Target, an SH3 domain-containing protein from Enterococcus: MNFFTANSQQTAAWGISEKGSFTLNTAIHLRTAPTPQAQSIAVLQAGQTIHYEAFAHEQGYVWLRQKRANGTYGYLATGRSDGKQRIGASWGIFK

Starting binder, a nanobody: QVQLQQSGGGLVQAGGSLRLSCAASGRTDDIVYRGWFRQAPGKEREFVGGIDVSSGTTTYADSVRGRFTISRDDAKATVYLQMNSLKPEDTAVYYCATFLRRPDSPLVFGEPIWGQGTQVTVSS

A model of the two together, with the target as the first chain:
């Protein structure tokens, strides 16, 4: 049966699909791509909660992807990574 | 230790302009980012815009892009928010913030320093 599941391929193209919340314990750039050099969209503050829908280990960090109200994605680094596992403390609390 | 002194603000009619200032004093060599935030009654504080100290690159929230401009005077350790084409929706307390270098990662900031806040009221 051919039904419209077009978005499943886009989700699988980046990271692992996972919905959750992350509350920052420090200020962090929200960025346009999951790399430290990507342009900043905003600075999020300690105590702020974001809702994410995917994560990945890239460029030495664990990145969360948030879908924004305008239909674009924002990316938030949440701690260091060795490419497979977190290294050290996260920069906030997952729920 | 860093202290911030805000100035500017006040009452203006829709379509008008205001310029806010935020002067930093004290030990400023660890400052890496300077930002403007605002909080309207009954709302959470939101990012308005900011400037990266080393590169001078500015970032703006979508709601103010094209109307607000951040500039700086490095000799006075002062950042400015030029607010043009003001709307009643811009009514808020505006805070400047200064974000410090954190030695464990360039992606995160140390404890921010906040200015005292200044009221901007835009009447229709």
């Amino acid at each position: 049966m051919n039904f419209f599941t077009a978005n499943s391929q886009q989700t699988a193209a980046w990271g692992i699909s996972e919905k959750g919340s992350f509350t920052l314990n420090t200020a962090i750039h929200l960025r346009t791509a999951p790399t430290p050099q990507a342009q900043s969209i905003a600075v999020l503050q300690a105590g702020q909660t974001i809702h994410y829908e995917a994560f990945a280990h890239e460029q030495g960090y664990v990145w969360l992807r948030q879908k924004r109200a305008n239909g674009t994605y924002g990316y938030l680094a949440t701690g260091r990574s060795d490419g497979k596992q977190r290294i050290g403390a996260s920069w906030g609390i997952f729920k | 230790q860093v202290q911030l002194q805000q100035s500017g603000g006040g009452l203006v009619q829709a379509g008008g302009s205001l310029r806010l200032s935020c002067a930093a004093s004290g030990r400023t060599d660890d400052i890496v980012y300077r930002g403007w935030f605002r909080q309207a009654p009954g709302k959470e504080r939101e990012f308005v815009g900011g400037i990266d100290v080393s590169s001078g690159t500015t970032t703006y929230a979508d709601s103010v892009r094209g109307r607000f401009t951040i500039s700086r005077d490095d000799a006075k350790a002062t950042v400015y928010l030029q607010m043009n084409s003001l709307k009643p929706e811009d009514t808020a307390v505006y805070y400047c913030a200064t974000f410090l270098r954190r030695p464990d990662s360039p992606l995160v900031f140390g404890e921010p320093i906040w200015g005292q806040g200044t009221q901007v009221t835009v009447s229709s």

The site spans target T26 to H29, I41 to Q45, and a largely aromatic patch of P36, Y61, W63 and W91. The nanobody meets it with its CDR3 loop, supported by CDR1, CDR2 and framework residues. Numbering is sequential along each chain. All structures, and all gains or losses in binding, are computed rather than measured. Each variant is compared with its parent, the best design so far.

Is the R102L/L107Y/F109S variant predicted to bind worse than the parent?

Yes, far worse. In the parent's CDR3, R102 hydrogen-bonds to target T26, L107 sits in the aromatic patch, and F109 lies against target A27, H29 and V43. The variant cannot be placed reliably. Crowding at 107 or lost packing at 109 is plausible, but the effects cannot be separated.

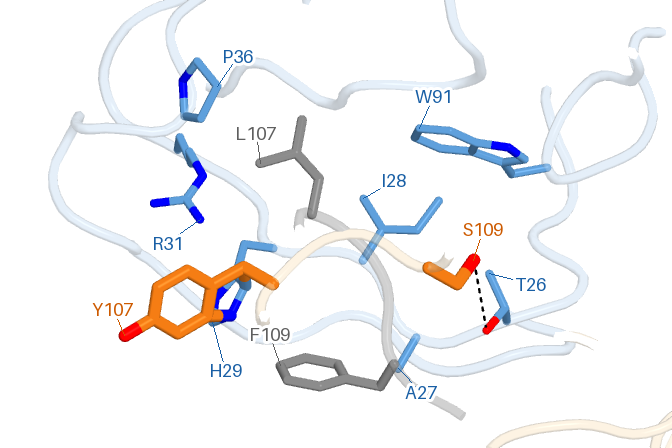
L107Y and F109S near target A27, H29, P36 and W91, with old side chains gray, new ones orange and target residues blue. The close-ups each come from a single predicted structure, whose polar contacts are dashed; a bond that most other predictions lack is treated as absent in the text.

In the model, does S105T tighten or loosen the complex?

It loosens it. Threonine keeps this CDR3 position against target W91 and adds a hydrogen bond to target Y61. However, binder R102 loses its bond to target T26, and binder L107 leaves target W63. The extra methyl group may shift the loop unfavorably.

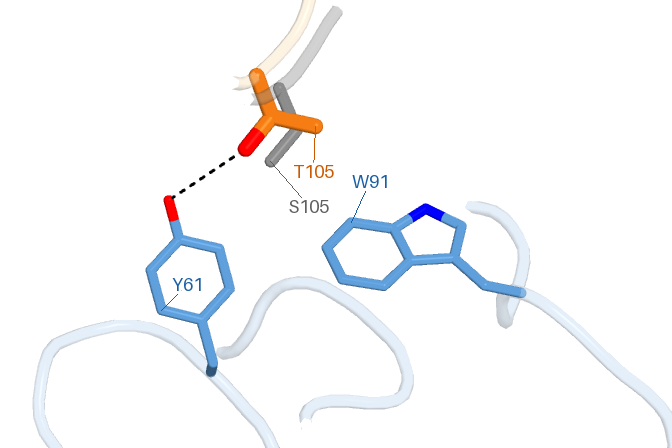
S105T beside target Y61 and W91.

True or false: L107F weakens predicted binding.

True, and greatly. Leucine nestles against target P36, Y61, W63 and W91, whereas phenylalanine yields no dependable complex. A rigid ring may be too bulky here, even among aromatic neighbors.

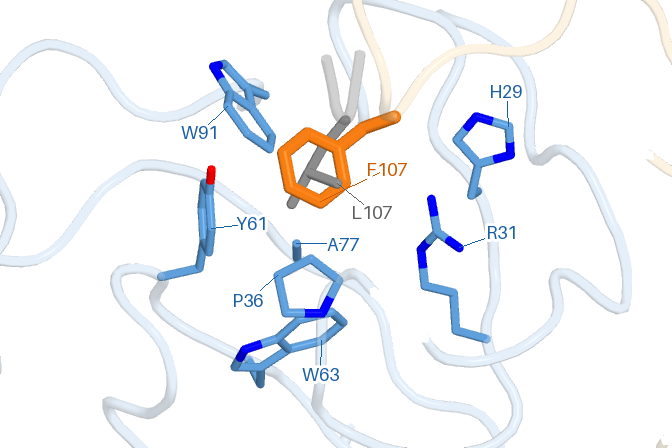
L107F among target P36, Y61, W63 and W91.

Is L107P bad news for predicted binding?

Yes, very bad news, and the binder's position becomes uncertain. Proline has less reach than leucine and restricts the backbone, so it may underfill the aromatic patch or distort CDR3.

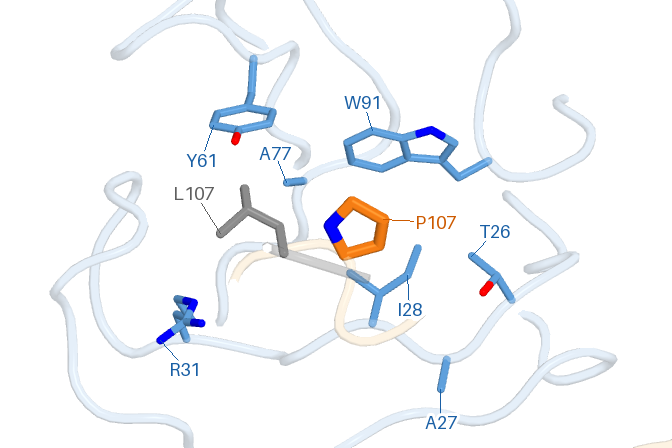
L107P near target Y61, A77 and W91.

What is the likely effect of D104F?

A large predicted loss in binding. This CDR3 aspartate only grazes target R80 and W91, and the variant has no trustworthy placement, so the contacts do not explain the loss.

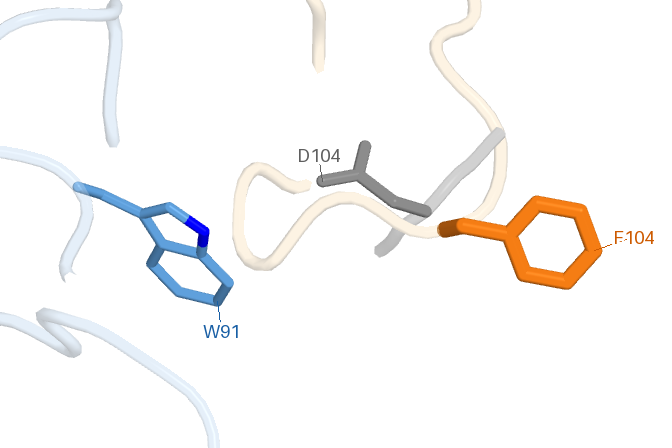
D104F laid onto the parent's pose, near target W91.

Should the F109L variant be considered a downgrade from the parent?

No, it is a predicted upgrade and becomes the parent. Leucine retains the packing against target A27, H29 and V43 and the backbone pairing with A27. The backbone hydrogen bond to target T26 passes from binder 109 to G110, while R102 loses its own bond there. Binder F37 replaces F99 against target V43, and binder V108 leaves target I28. The gain may reflect this resettling as a whole.

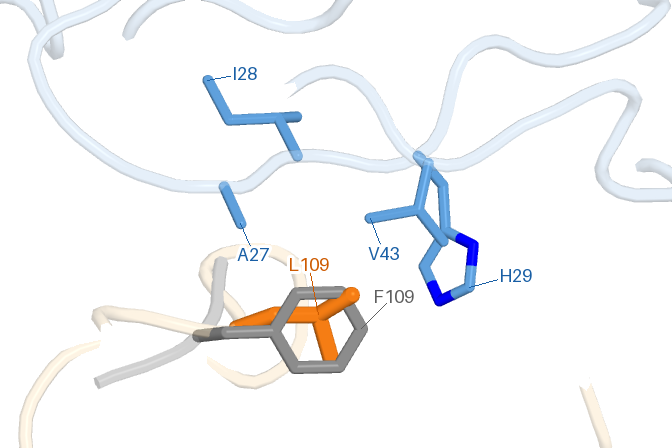
F109L beside target A27, H29 and V43.

Is the G110S variant expected to bind worse than its parent?

Yes, much worse. Glycine's backbone bond to target T26 reverts to binder 109, and serine merely brushes target A27. Framework F37 loses target V43, and framework R45 loses a backbone bond to target Q45. CDR3 may need the backbone freedom that glycine allows.

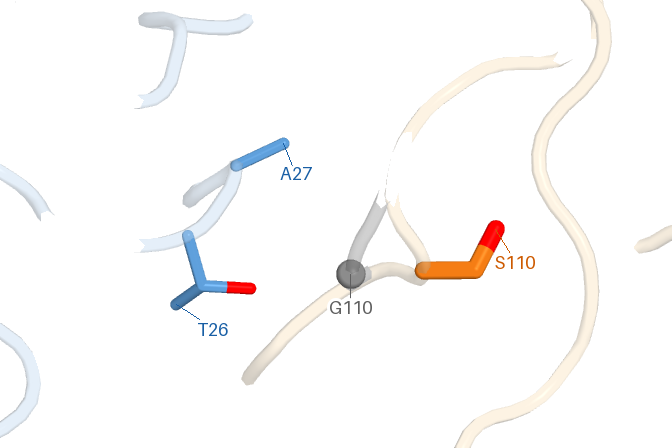
G110S beside target T26 and A27.

Does G110D tighten or loosen the modelled complex?

It loosens it severely, leaving no reliable arrangement. Aspartate adds bulk and charge where glycine's backbone meets target T26. Since neutral serine also fares badly, charge is unlikely to be the whole cause.

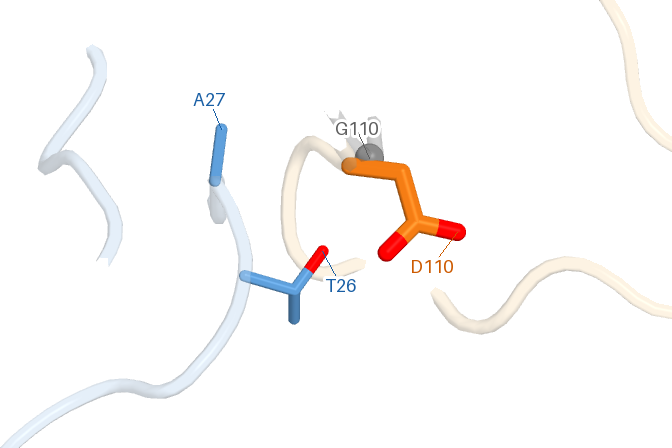
G110D laid onto the parent's pose, beside target T26 and A27.

True or false: T59V makes the nanobody a weaker binder in the model.

False; predicted binding barely shifts, and the parent keeps threonine. At this CDR2 position, similarly shaped valine preserves packing against target S40 and I41 but drops the hydrogen bond to the S40 backbone. That bond seems to add little.

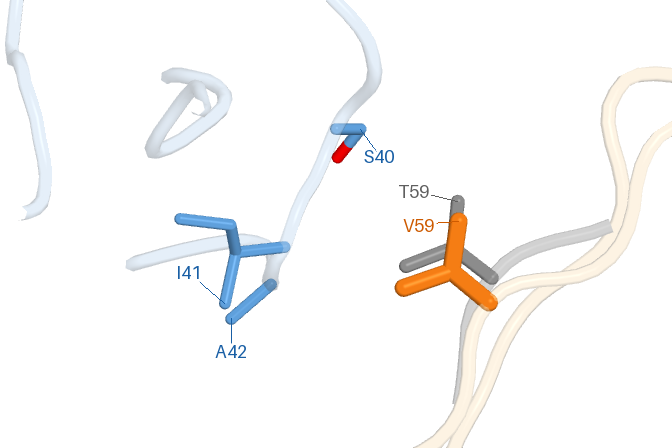
T59V beside target S40, I41 and A42.

Does Y33S spell trouble for predicted binding?

Yes, serious trouble. The CDR1 tyrosine covers target H29 and V43, which binder L109 also touches. With serine, the model finds no convincing complex, probably because so short a side chain cannot cover that surface.

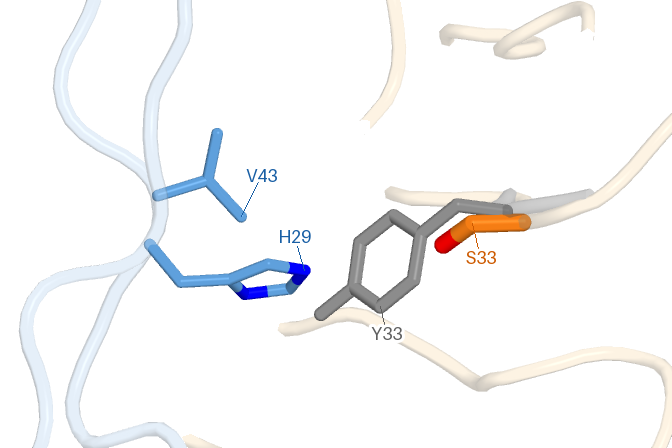
Y33S laid onto the parent's pose, near target H29 and V43.

What is T59I/L107F/L109A likely to do?

It sharply lowers predicted binding, and the new contacts are uncertain. The substitutions alter the binder residues facing target I41, the aromatic patch and V43, respectively. L107F is harmful alone in the starting design, and alanine probably sacrifices packing at 109, but their shares here, and that of T59I, are unknown.

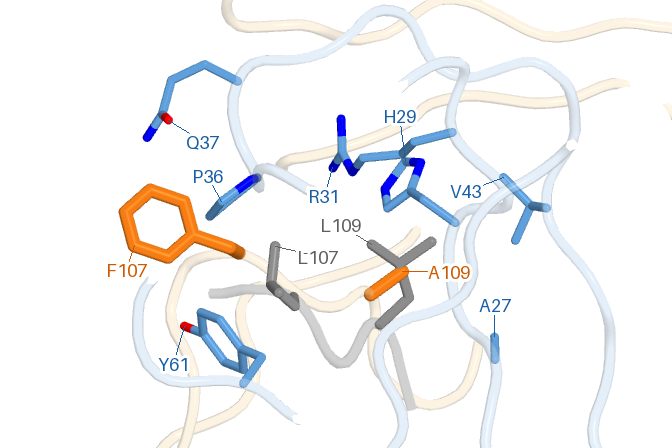
L107F and L109A near target H29, P36, V43 and Y61.

Does the P112E variant count as a downgrade?

No, it is a computed upgrade and is carried forward with F109L. Proline at this CDR3 position has no lasting target contact. Glutamate rests against target A27 and Q45 and hydrogen-bonds to the A46 backbone, plausibly adding an anchor. Binder F99, R102 and V108 regain target V43, T26 and I28, respectively, although binder F37 and R45 release target Q45, and G110 loses its bond to target T26.

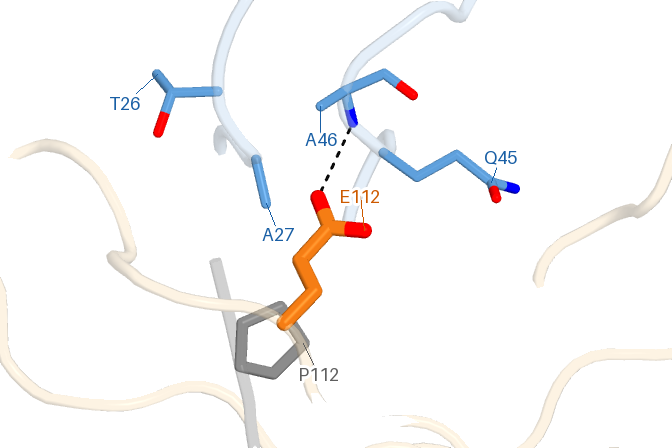
P112E beside target A27, Q45 and A46.

Is the F99G/R102A/L109Y variant a poorer predicted binder than the parent?

Yes, by a wide margin, with no credible docked structure. Glycine removes the CDR3 ring that contacts target A27 and V43, alanine removes the side chain bonding to target T26, and tyrosine brings a hydroxyl toward a largely nonpolar contact. No single substitution can be blamed.

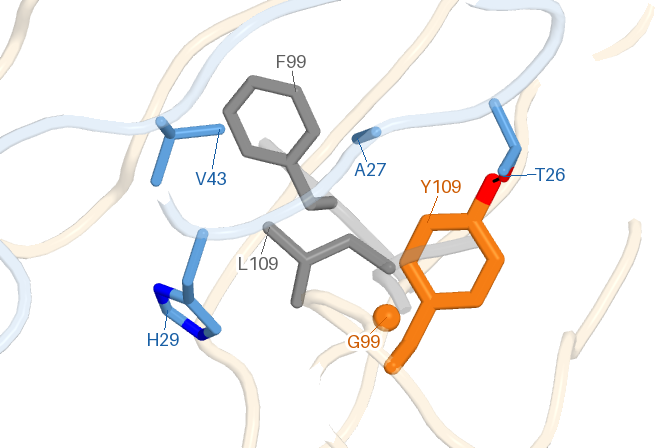
F99G and L109Y near target A27, H29 and V43.

Is the computed complex tighter or looser with G110R?

Far looser, and its geometry is unresolved. In this parent, glycine hardly meets target T26, so lost contact is a poor explanation. Serine, aspartate and arginine all fare badly, suggesting that the loop's shape depends on glycine.

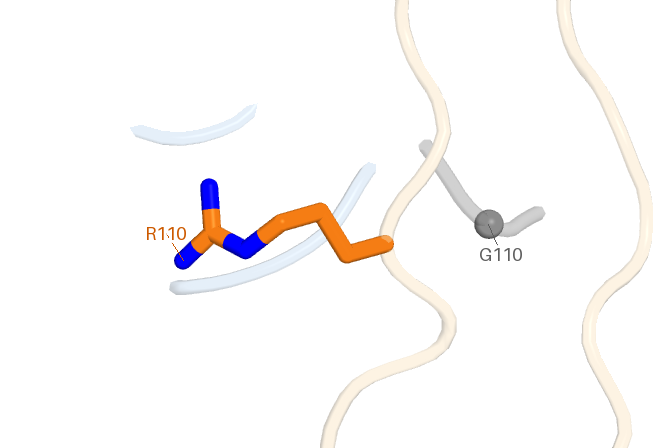
G110R laid onto the parent's pose, with no target residue close enough to draw.

True or false: R102G reduces predicted binding.

False; it is about the same, and the parent stays. The hydrogen bond to target T26 disappears, and glycine makes no stable contact. Possibly in compensation, binder D104 forms a salt bridge with target R80, while framework F37 and R45 settle against target Q45.

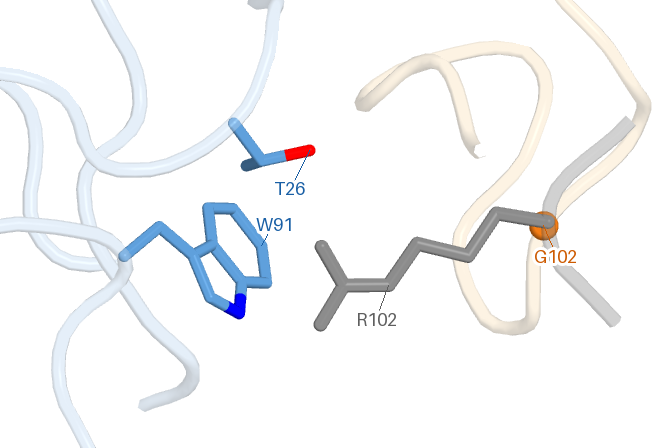
R102G near target T26 and W91.

Is R102S/L107I/L109F bad news for binding in the model?

No, it is good news, and the substitutions are kept. S102 gives up the bond to target T26. I107 holds target P36, Y61 and W91 but not W63, F109 keeps leucine's contacts, and binder T59 gains packing against target S40. Isoleucine's branching may suit the patch, but neither the contacts nor this combined change identifies the cause. Given the earlier gain from F109L, phenylalanine may either suit the new surroundings or simply be tolerated.

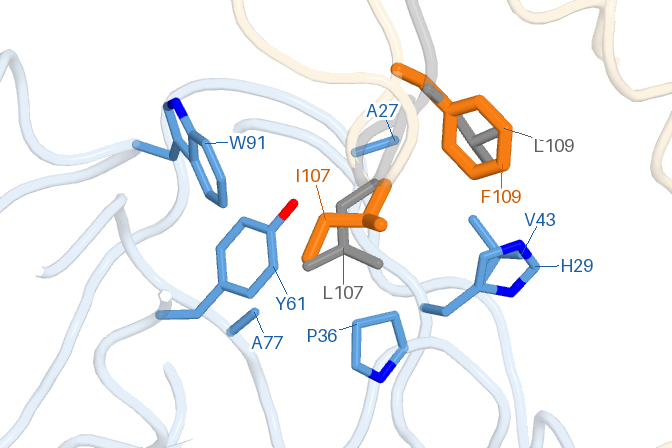
L107I and L109F among target H29, P36, V43, Y61 and W91.

The best design overall is R102S/L107I/P112E relative to the start, with F109 restored. It is predicted to bind far better than the starting nanobody, through a confidently modelled interface.

Final sequence: QVQLQQSGGGLVQAGGSLRLSCAASGRTDDIVYRGWFRQAPGKEREFVGGIDVSSGTTTYADSVRGRFTISRDDAKATVYLQMNSLKPEDTAVYYCATFLRSPDSPIVFGEEIWGQGTQVTVSS

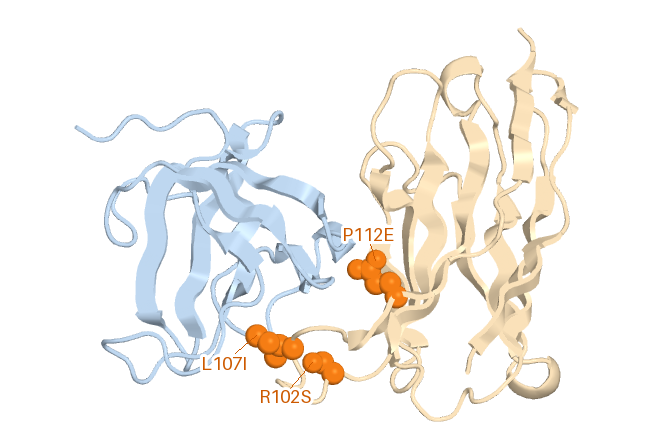
The final complex, with the target pale blue, the binder pale orange and the side chains of R102S, L107I and P112E as orange spheres.

Against this target, the predictions favor a hydrophobic CDR3 segment held by backbone hydrogen bonds. Binder 107 suits leucine or isoleucine in the aromatic patch, with V108 alongside. Position 109 suits leucine or phenylalanine over target A27, H29 and V43, next to binder Y33 and F99. Glutamate at 112 reaches the target backbone at A27 and A46. Position 59 accepts threonine or valine, and 102 can be small.

The predictions argue against phenylalanine or proline at binder 107, replacing G110, shrinking Y33 to serine, and introducing D104F or S105T. Tyrosine at 107, glycine at 99, and serine, alanine or tyrosine at 109 also warrant caution, although they appear only in combinations.